# A nanobody against an ATP-binding protein

The nanobody covers a surface of its target, an ATP-binding protein, made of one face of a helix, the edge of a neighbouring strand and a glycine-rich loop near the end of the chain.

Target sequence: MEVKIGVRQVNRELVLESDQSAEAVAALVGEAVKADNGVLTLTDEKGRQVVVPVASLAYVEIAASGPRRVGFGA

Starting nanobody: QVQLVESGGGLVQAGDSLRLSCAASGLSLKNYLLGWFRQAPGREREFVASIIGNIILEYGTDSVKGRFAISRDNAKNTMYLQMNSLKPEDTAVYYCAASGFVGGGFYDEYWGQGTQVTVSS

Here is the predicted structure of the unmutated complex.
């Protein structure tokens, strides 16, 4: 699954392929934003880690399709 | 008691902009997954955008992503939807929602009563 990451003051969007579900990626973002000095760690399909402090994150976009959305209606 | 109240809707012309607000009471939005949904007459409710913390998570379509911007202000306990380049197809009742999303599961889900947005051609 493709995940796009925007980092503040960086012109370049980070793109990674994750083996995790959309809901698992959203849960990692949710846990990171709850911490005072939160850090998002995502692992790509090759096992490499992308580590971004939440203070530096602008967005983490996951692919959307259909009427059901991650975190609502379950 | 938890309450979400939308405002900022109205009647506008195609090409106009509107900013919707969702003010919360009875809970602190800062730890919730927040979203906007809309429902046009005779259609199913559809997803518009979601945000967790200050991090945008999803948009419903690429058209919305290019025209709408979801944001929040934790100090005001309020979420926003900035809607630009409005089209008649955007005519709907817009609902805000908050989900107690923890660890991939859901706990409580709250919905507002909706605000009407009407875009004339």
């Amino acid at each position: 699954m493709e995940v796009k990451i925007g980092v503040r003051q960086v012109n370049r969007e980070l793109v990674l392929e994750s083996d995790q579900s959309a809901e698992a990626v959203a849960a990692l973002v949710g846990e990171a934003v709850k911490a005072d000095n939160g850090v998002l760690t995502l692992t790509d399909e090759k096992g490499r880690q992308v580590v971004v402090p939440v203070a530096s994150l602008a967005y983490v976009e996951i692919a959307a399709s259909g009427p059901r959305r991650v975190g609502f209606g379950a | 008691q938890v309450q979400l109240v939308e405002s900022g809707g109205g009647l506008v012309q195609a090409g106009d902009s509107l900013r919707l607000s969702c003010a919360a009471s009875g809970l602190s939005l800062k730890n919730y997954l927040l979203g906007w949904f809309r429902q046009a007459p005779g259609r199913e409710r559809e997803f518009v955008a979601s945000i967790i913390g200050n991090i945008i998570l999803e948009y419903g379509t690429d058209s919305v992503k290019g025209r709408f911007a979801i944001s929040r202000d934790n100090a005001k306990n309020t979420m926003y939807l900035q809607m630009n380049s409005l089209k008649p197809e955007d005519t709907a009742v817009y609902y805000c929602a908050a989900s107690g999303f923890v660890g991939g599961g859901f706990y409580d889900e709250y919905w507002g009563q909706g605000t009407q947005v009407t875009v004339s051609s």

Every structure and outcome here is computed, not measured. Numbering runs sequentially along each chain, not by an antibody scheme, and residues belong to the binder unless marked as the target's. Each mutant is made from, and compared with, the parent sequence, meaning the best design so far.

## The target's loop and strand edge

In L33M/L34P/Y59E, the original Leu33 of CDR1 rests on target Gly71 and Phe72, Leu34 grazes target Phe72, and Tyr59 of CDR2 grazes target Ala64. Carrying these edits, the modelled complex appears far less stable. No reliable pose emerges. Proline may distort the strand beneath CDR1, though its effect is not isolated.

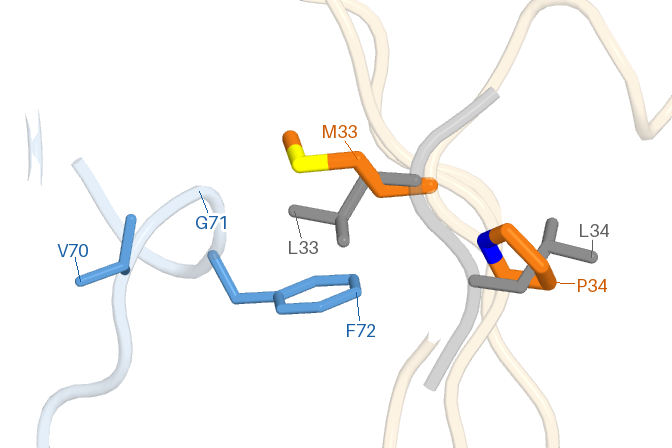
L33M/L34P, overlaid on the parent pose near target Gly71 and Phe72, with old side chains gray, new ones orange and target residues blue. The close-ups each come from a single predicted structure, whose polar contacts are dashed; the text counts only contacts that most of the models share.

I56P replaces a CDR2 isoleucine that lies against target Tyr59 and hydrogen-bonds, backbone to backbone, with target Val60. The predicted interface is far worse than the parent's, and the binder's placement becomes uncertain. Proline lacks an amide hydrogen and restricts the backbone, so it probably disrupts pairing with the target strand.

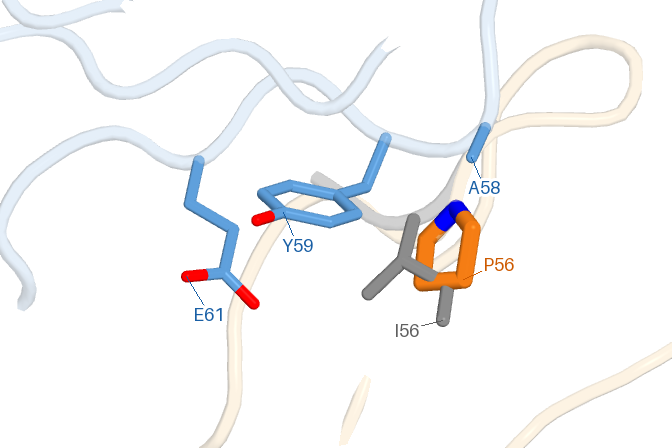
I56P, overlaid on the parent pose near target Ala58 and Tyr59.

F106Y/E109D alters CDR3, where Phe106 contacts target Gly71, while Glu109 leans on target Phe72 and hydrogen-bonds to the backbone of target Gly73. With these edits, the binder is expected to bind far less avidly. Without a trustworthy pose, the added hydroxyl and the shortened acid both remain suspects.

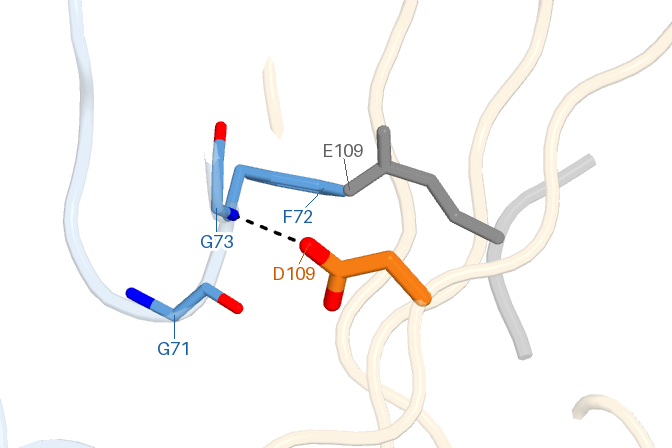
E109D beside target Gly71, Phe72 and Gly73.

L34Y/G53N/A98S changes residues with only glancing contacts: Leu34 and Ala98 with target Phe72, and Gly53 with target Val33. Here, predicted binding worsens. No clear pose results; each edit adds bulk, so crowding is one possibility.

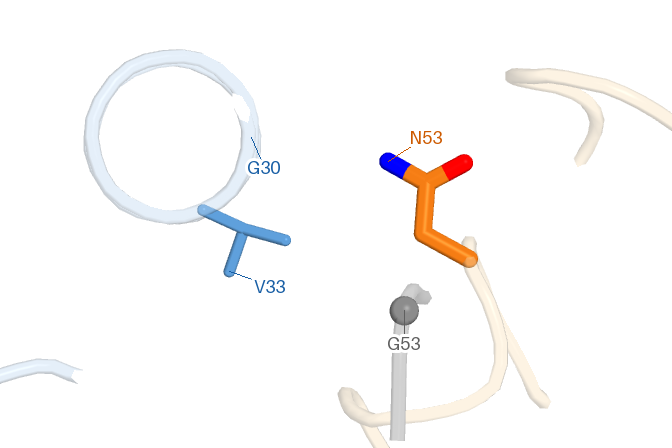
G53N beside target Gly30 and Val33.

I56P/E109D combines edits at Ile56, which pairs with the target strand, and Glu109, which holds target Phe72 and Gly73. This mutant is predicted to bind far less tightly, and has no dependable pose. Proline alone causes a similar loss, so this says little about Asp109.

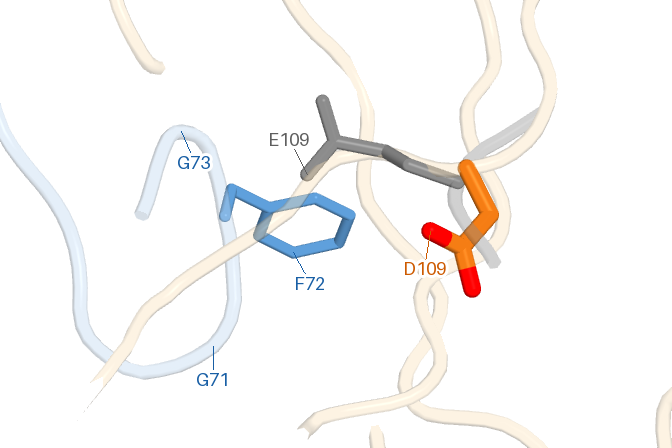
E109D, overlaid on the parent pose near target Phe72 and Gly73.

S99R replaces a CDR3 serine that touches target Phe72 and hydrogen-bonds to the backbone of target Gly71. The edit weakens predicted binding and leaves the pose unresolved. Arginine is probably too long for a position so close to the target loop.

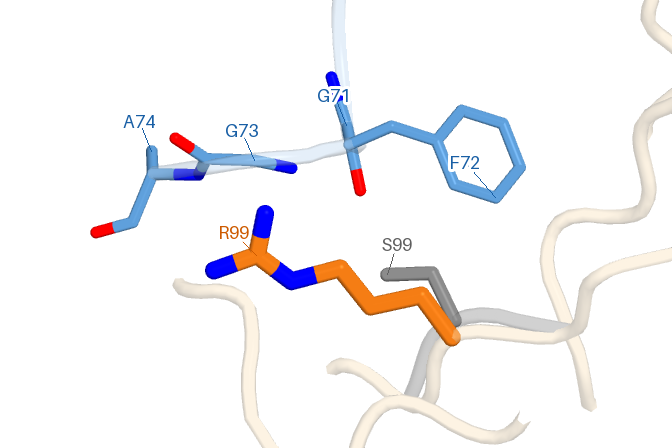
S99R, overlaid on the parent pose near target Gly71 and Phe72.

## CDR2 between helix and strand

In G35A/I55W/E58D, the original Gly35 grazes target Phe72, Ile55 nestles among target Val29, Leu57 and Tyr59, and Glu58 lies on target Ile62. With all three edits, the computed complex appears far less stable. Its geometry is uncertain; tryptophan may overfill the hydrophobic site, but either other edit could contribute.

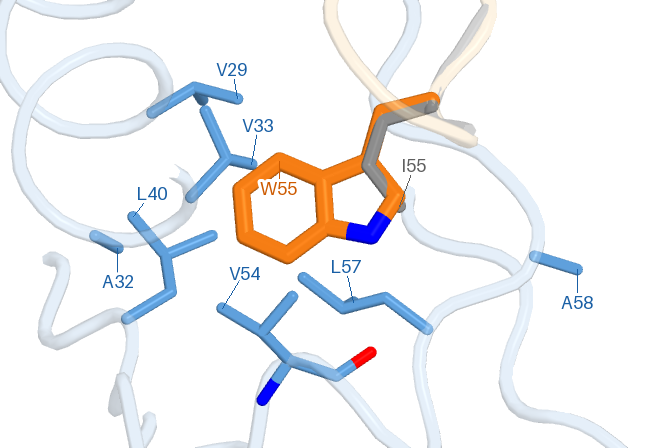
I55W, overlaid on the parent pose near target Val29, Val33 and Leu57.

I55A alone trims the side chain that meets target Val29, Leu57 and Tyr59. The modelled interface is far worse than the parent's, with no settled pose. A lone methyl group probably buries too little of this hydrophobic patch.

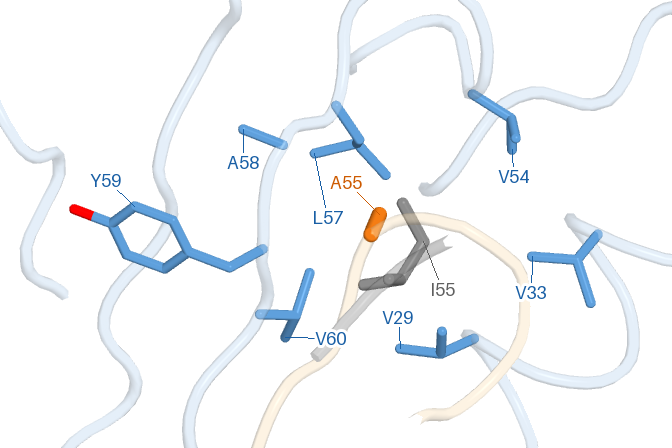
I55A, overlaid on the parent pose near target Val29, Leu57 and Tyr59.

I52R/I56V changes Ile52, which rests on target Gly30 and Val33, and the strand-pairing Ile56. With this pair, the binder is expected to bind far less avidly and cannot be placed reliably. Valine generally suits strands, so a charge against the nonpolar helix face is the likelier cause, though unproven.

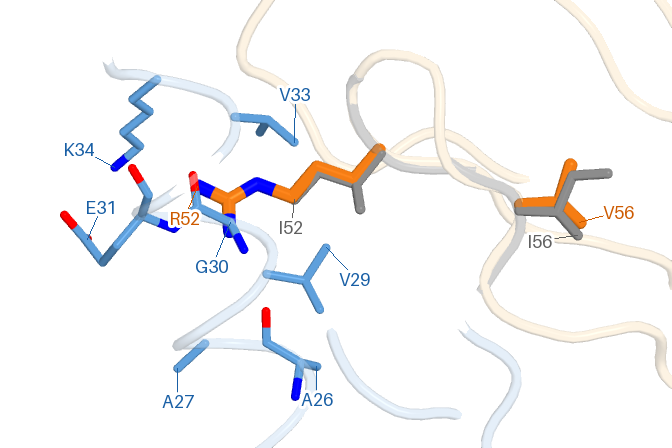
I52R/I56V, overlaid on the parent pose near target Gly30 and Val33.

E58Q/G105R/E109D changes Glu58 on target Ile62, Gly105 with no lasting contact, and Glu109 on target Phe72 and Gly73. Predicted binding improves greatly, and this mutant replaces the starting design as the parent sequence. Gln58 keeps target Ile62, reaches target Arg69 and hydrogen-bonds to the backbone of target Val70. Asp109 preserves the glutamate's contacts, and Arg105 finds no steady partner.

Glutamine can donate a hydrogen bond where glutamate cannot, which may help, but no mutant isolates it. Asp109 is evidently tolerated here, shifting suspicion toward F106Y in the earlier pair.

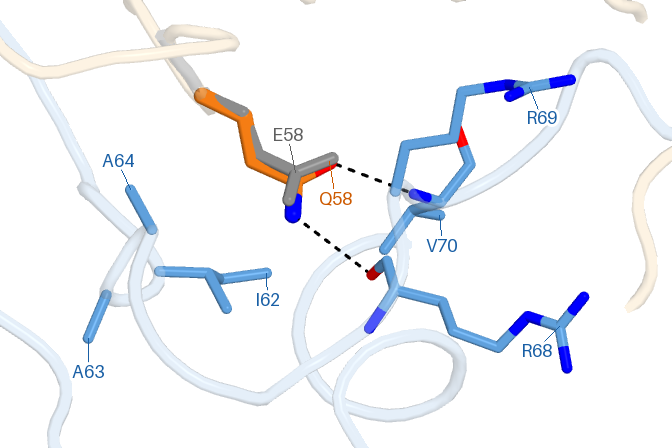
E58Q beside target Ile62, Arg69 and Val70.

## The pocket around target Phe72

L33V shortens the leucine that now touches target Val70 and Phe72. This mutant is predicted to bind less tightly. Val33 keeps target Phe72 but loses target Val70, and Phe106 parts from target Ala26. Leucine's longer reach seems to support the loop better.

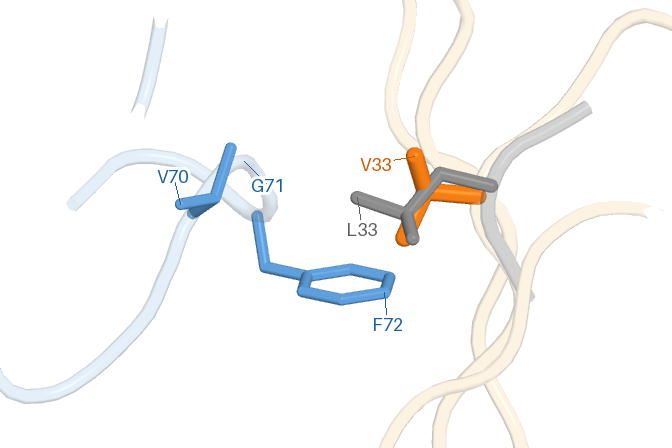
L33V beside target Val70, Gly71 and Phe72.

G35N/S50R enlarges Gly35 and Ser50, both of which only brush target Phe72. The pair sharply weakens predicted binding, leaving no credible pose. These small residues may matter because they leave room for the target's ring.

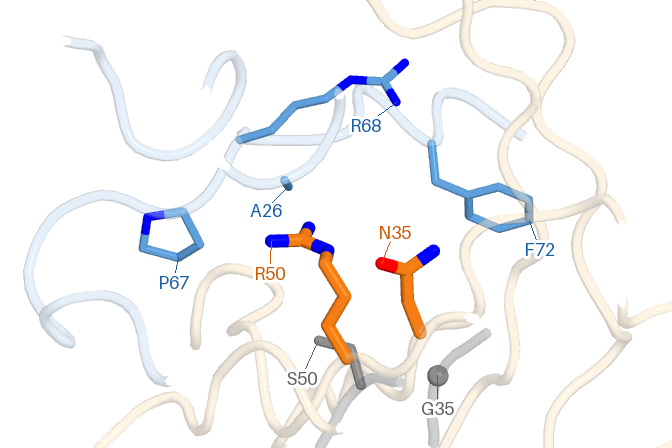
G35N/S50R near target Pro67, Arg68 and Phe72.

In S50Y/L57I/G103F, the original Ser50 brushes target Phe72 and Gly103 brushes target Glu31. Leu57 contacts target Ala26 and Ile62, pairing with the latter's backbone. Carrying these edits, the modelled complex appears less stable.

The binder shifts: Tyr50 meets target Pro67, Arg69 and Val70, Ile57 moves to target Val29, and the Phe103 backbone hydrogen-bonds to target Glu31. Leu33 and Phe37 both lose target Phe72, suggesting that the new contacts cannot repay the displacement of that ring.

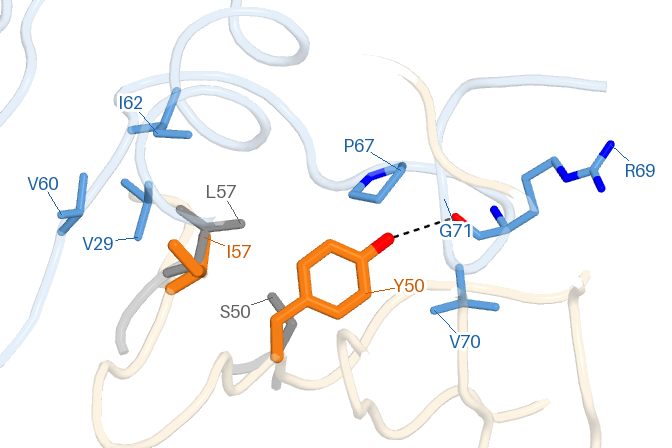
S50Y/L57I near target Val29, Pro67, Arg69 and Val70.

L33F/L34Y/D109E changes Leu33 on target Val70 and Phe72, Leu34 at that ring's fringe, and Asp109 on target Phe72 and Gly73. The predicted interface is worse than the parent's. Phe33 trades target Val70 for target Gly30, while Tyr34 and Glu109 keep their predecessors' contacts. Strand pairing also changes, as Leu57 loses its backbone bond to target Ile62 and Gln58 gains one to target Val60. These exchanges identify no single cause.

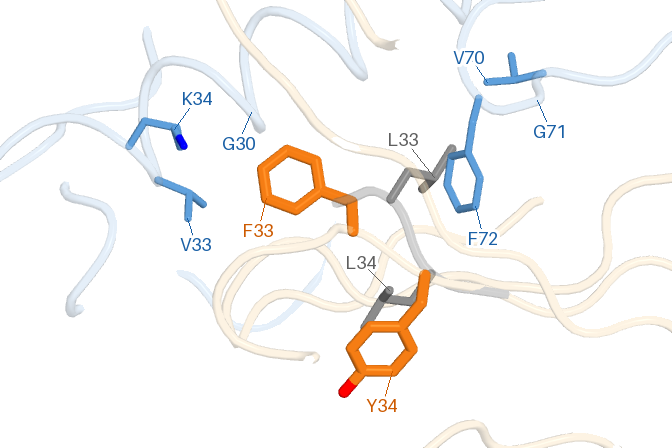
L33F/L34Y near target Gly30, Val70 and Phe72.

## The strand edge and helix face

I56R changes a residue whose backbone now hydrogen-bonds with target Ala58 and Val60. With this edit, the binder is expected to bind far more avidly, and the mutant becomes the parent sequence. Arg56 retains the pairing and lies against target Tyr59. Leu57 gains target Val60, Gln58 gains target Tyr59 and Ser50 closes on target Phe72, although Leu33 loses target Val70 and Ile52 loosens from the helix.

Unlike proline, arginine preserves the backbone's hydrogen bonding, and its long chain and flat, charged tip probably suit the aromatic neighbour.

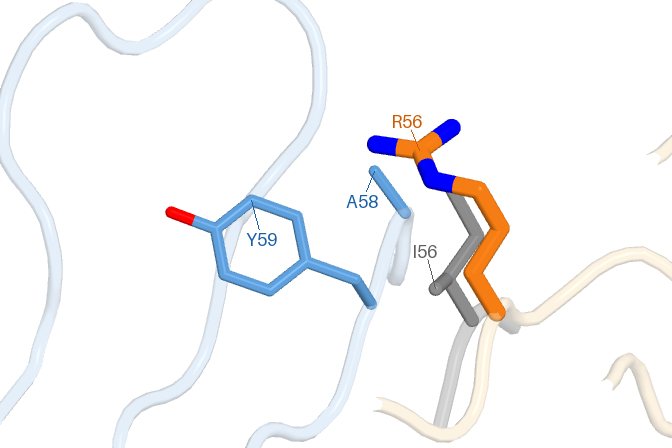
I56R beside target Ala58 and Tyr59.

N31G/I55V changes Asn31 of CDR1, which has no steady contact, and Ile55, seated among target Val29, Leu57 and Tyr59. Predicted binding improves, and both edits join the parent sequence. Val55 keeps those partners and adds target Val33, while Thr61 reaches target Ala64. Valine may fit more snugly while retaining the branched bulk that alanine lacks. Gly31 makes no lasting contact but could act through loop shape.

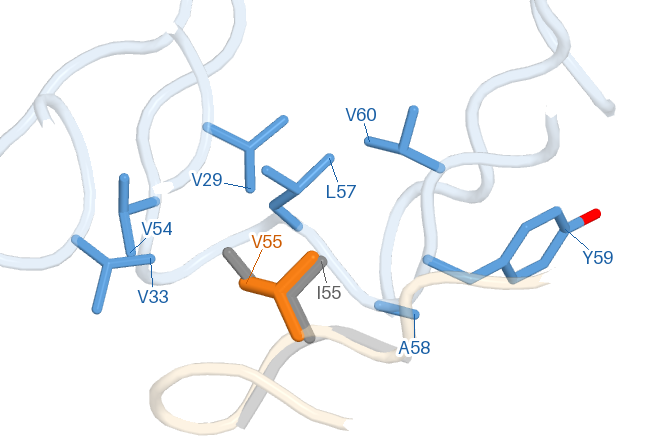
I55V among target Val29, Val33, Leu57 and Tyr59.

N54R/F106T changes Asn54, whose backbone hydrogen-bonds to target Arg8, and Phe106, which spans target Ala26, Ala27, Val70 and Gly71. This mutant is predicted to bind far less tightly. Arg54 keeps the bond but presses its positive charge against target Arg8, and Thr106 retains only target Gly71. Both repulsion and the lost bridge from helix to loop are plausible causes.

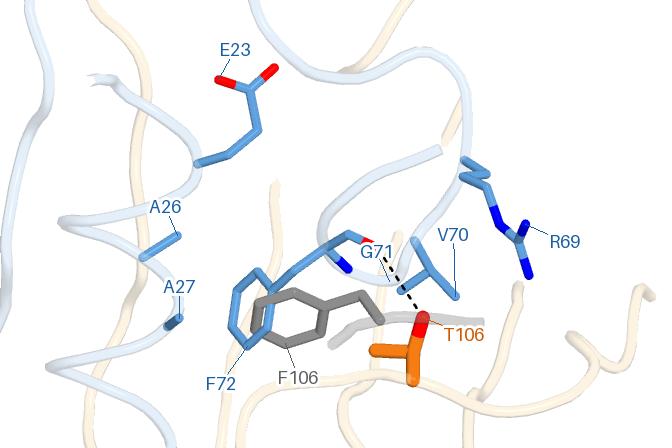
F106T near target Ala26, Ala27, Val70 and Gly71.

L34M/G35R/I52K changes Leu34 and Gly35, which skim target Phe72, and Ile52, now only lightly touching target Val29, Gly30 and Val33. Together the edits greatly weaken predicted binding, and no convincing pose remains. Long, charged side chains probably suit neither the ring's pocket nor the nonpolar helix face.

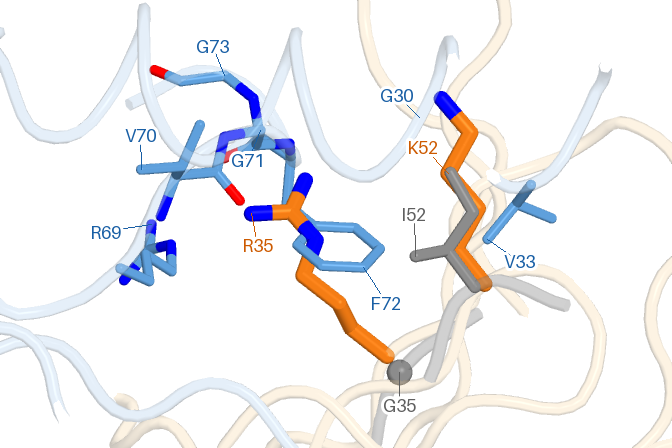
G35R/I52K, overlaid on the parent pose near target Gly30, Val33 and Phe72.

## The whole interface

The best design carries N31G/I55V/I56R/E58Q/G105R/E109D. Its interface is confidently modelled, and its predicted binding is far better than the starting nanobody's.

Final sequence: QVQLVESGGGLVQAGDSLRLSCAASGLSLKGYLLGWFRQAPGREREFVASIIGNVRLQYGTDSVKGRFAISRDNAKNTMYLQMNSLKPEDTAVYYCAASGFVGGRFYDDYWGQGTQVTVSS

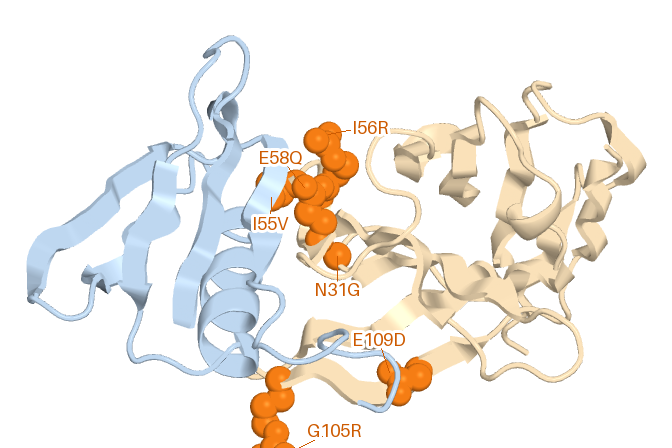
The final complex, with the target pale blue, the binder pale orange and side chains that differ from the start as orange spheres.

The predictions favor a binder that pairs with the target's strand edge, here through the backbones of Arg56, Gln58 and Gly60. Position 55 suits a medium, branched hydrophobic residue, and position 56 an arginine lying along target Tyr59. Glutamine at 58 is compatible with a strong predicted interface, although it arrives alongside other edits.

They also favor enclosing target Phe72 with Leu33, Phe37 and Trp111, keeping positions 35, 50, 97 and 99 small. An acid at 109 holds the adjacent target backbone, and phenylalanine at 106 bridges helix and loop.

Single edits argue against proline at 56, alanine at 55, valine at 33 and arginine at 99. Combined edits warn, less decisively, against bulk at 35 and 50, tryptophan at 55, positive charge at 52 or 54, and replacing Phe106.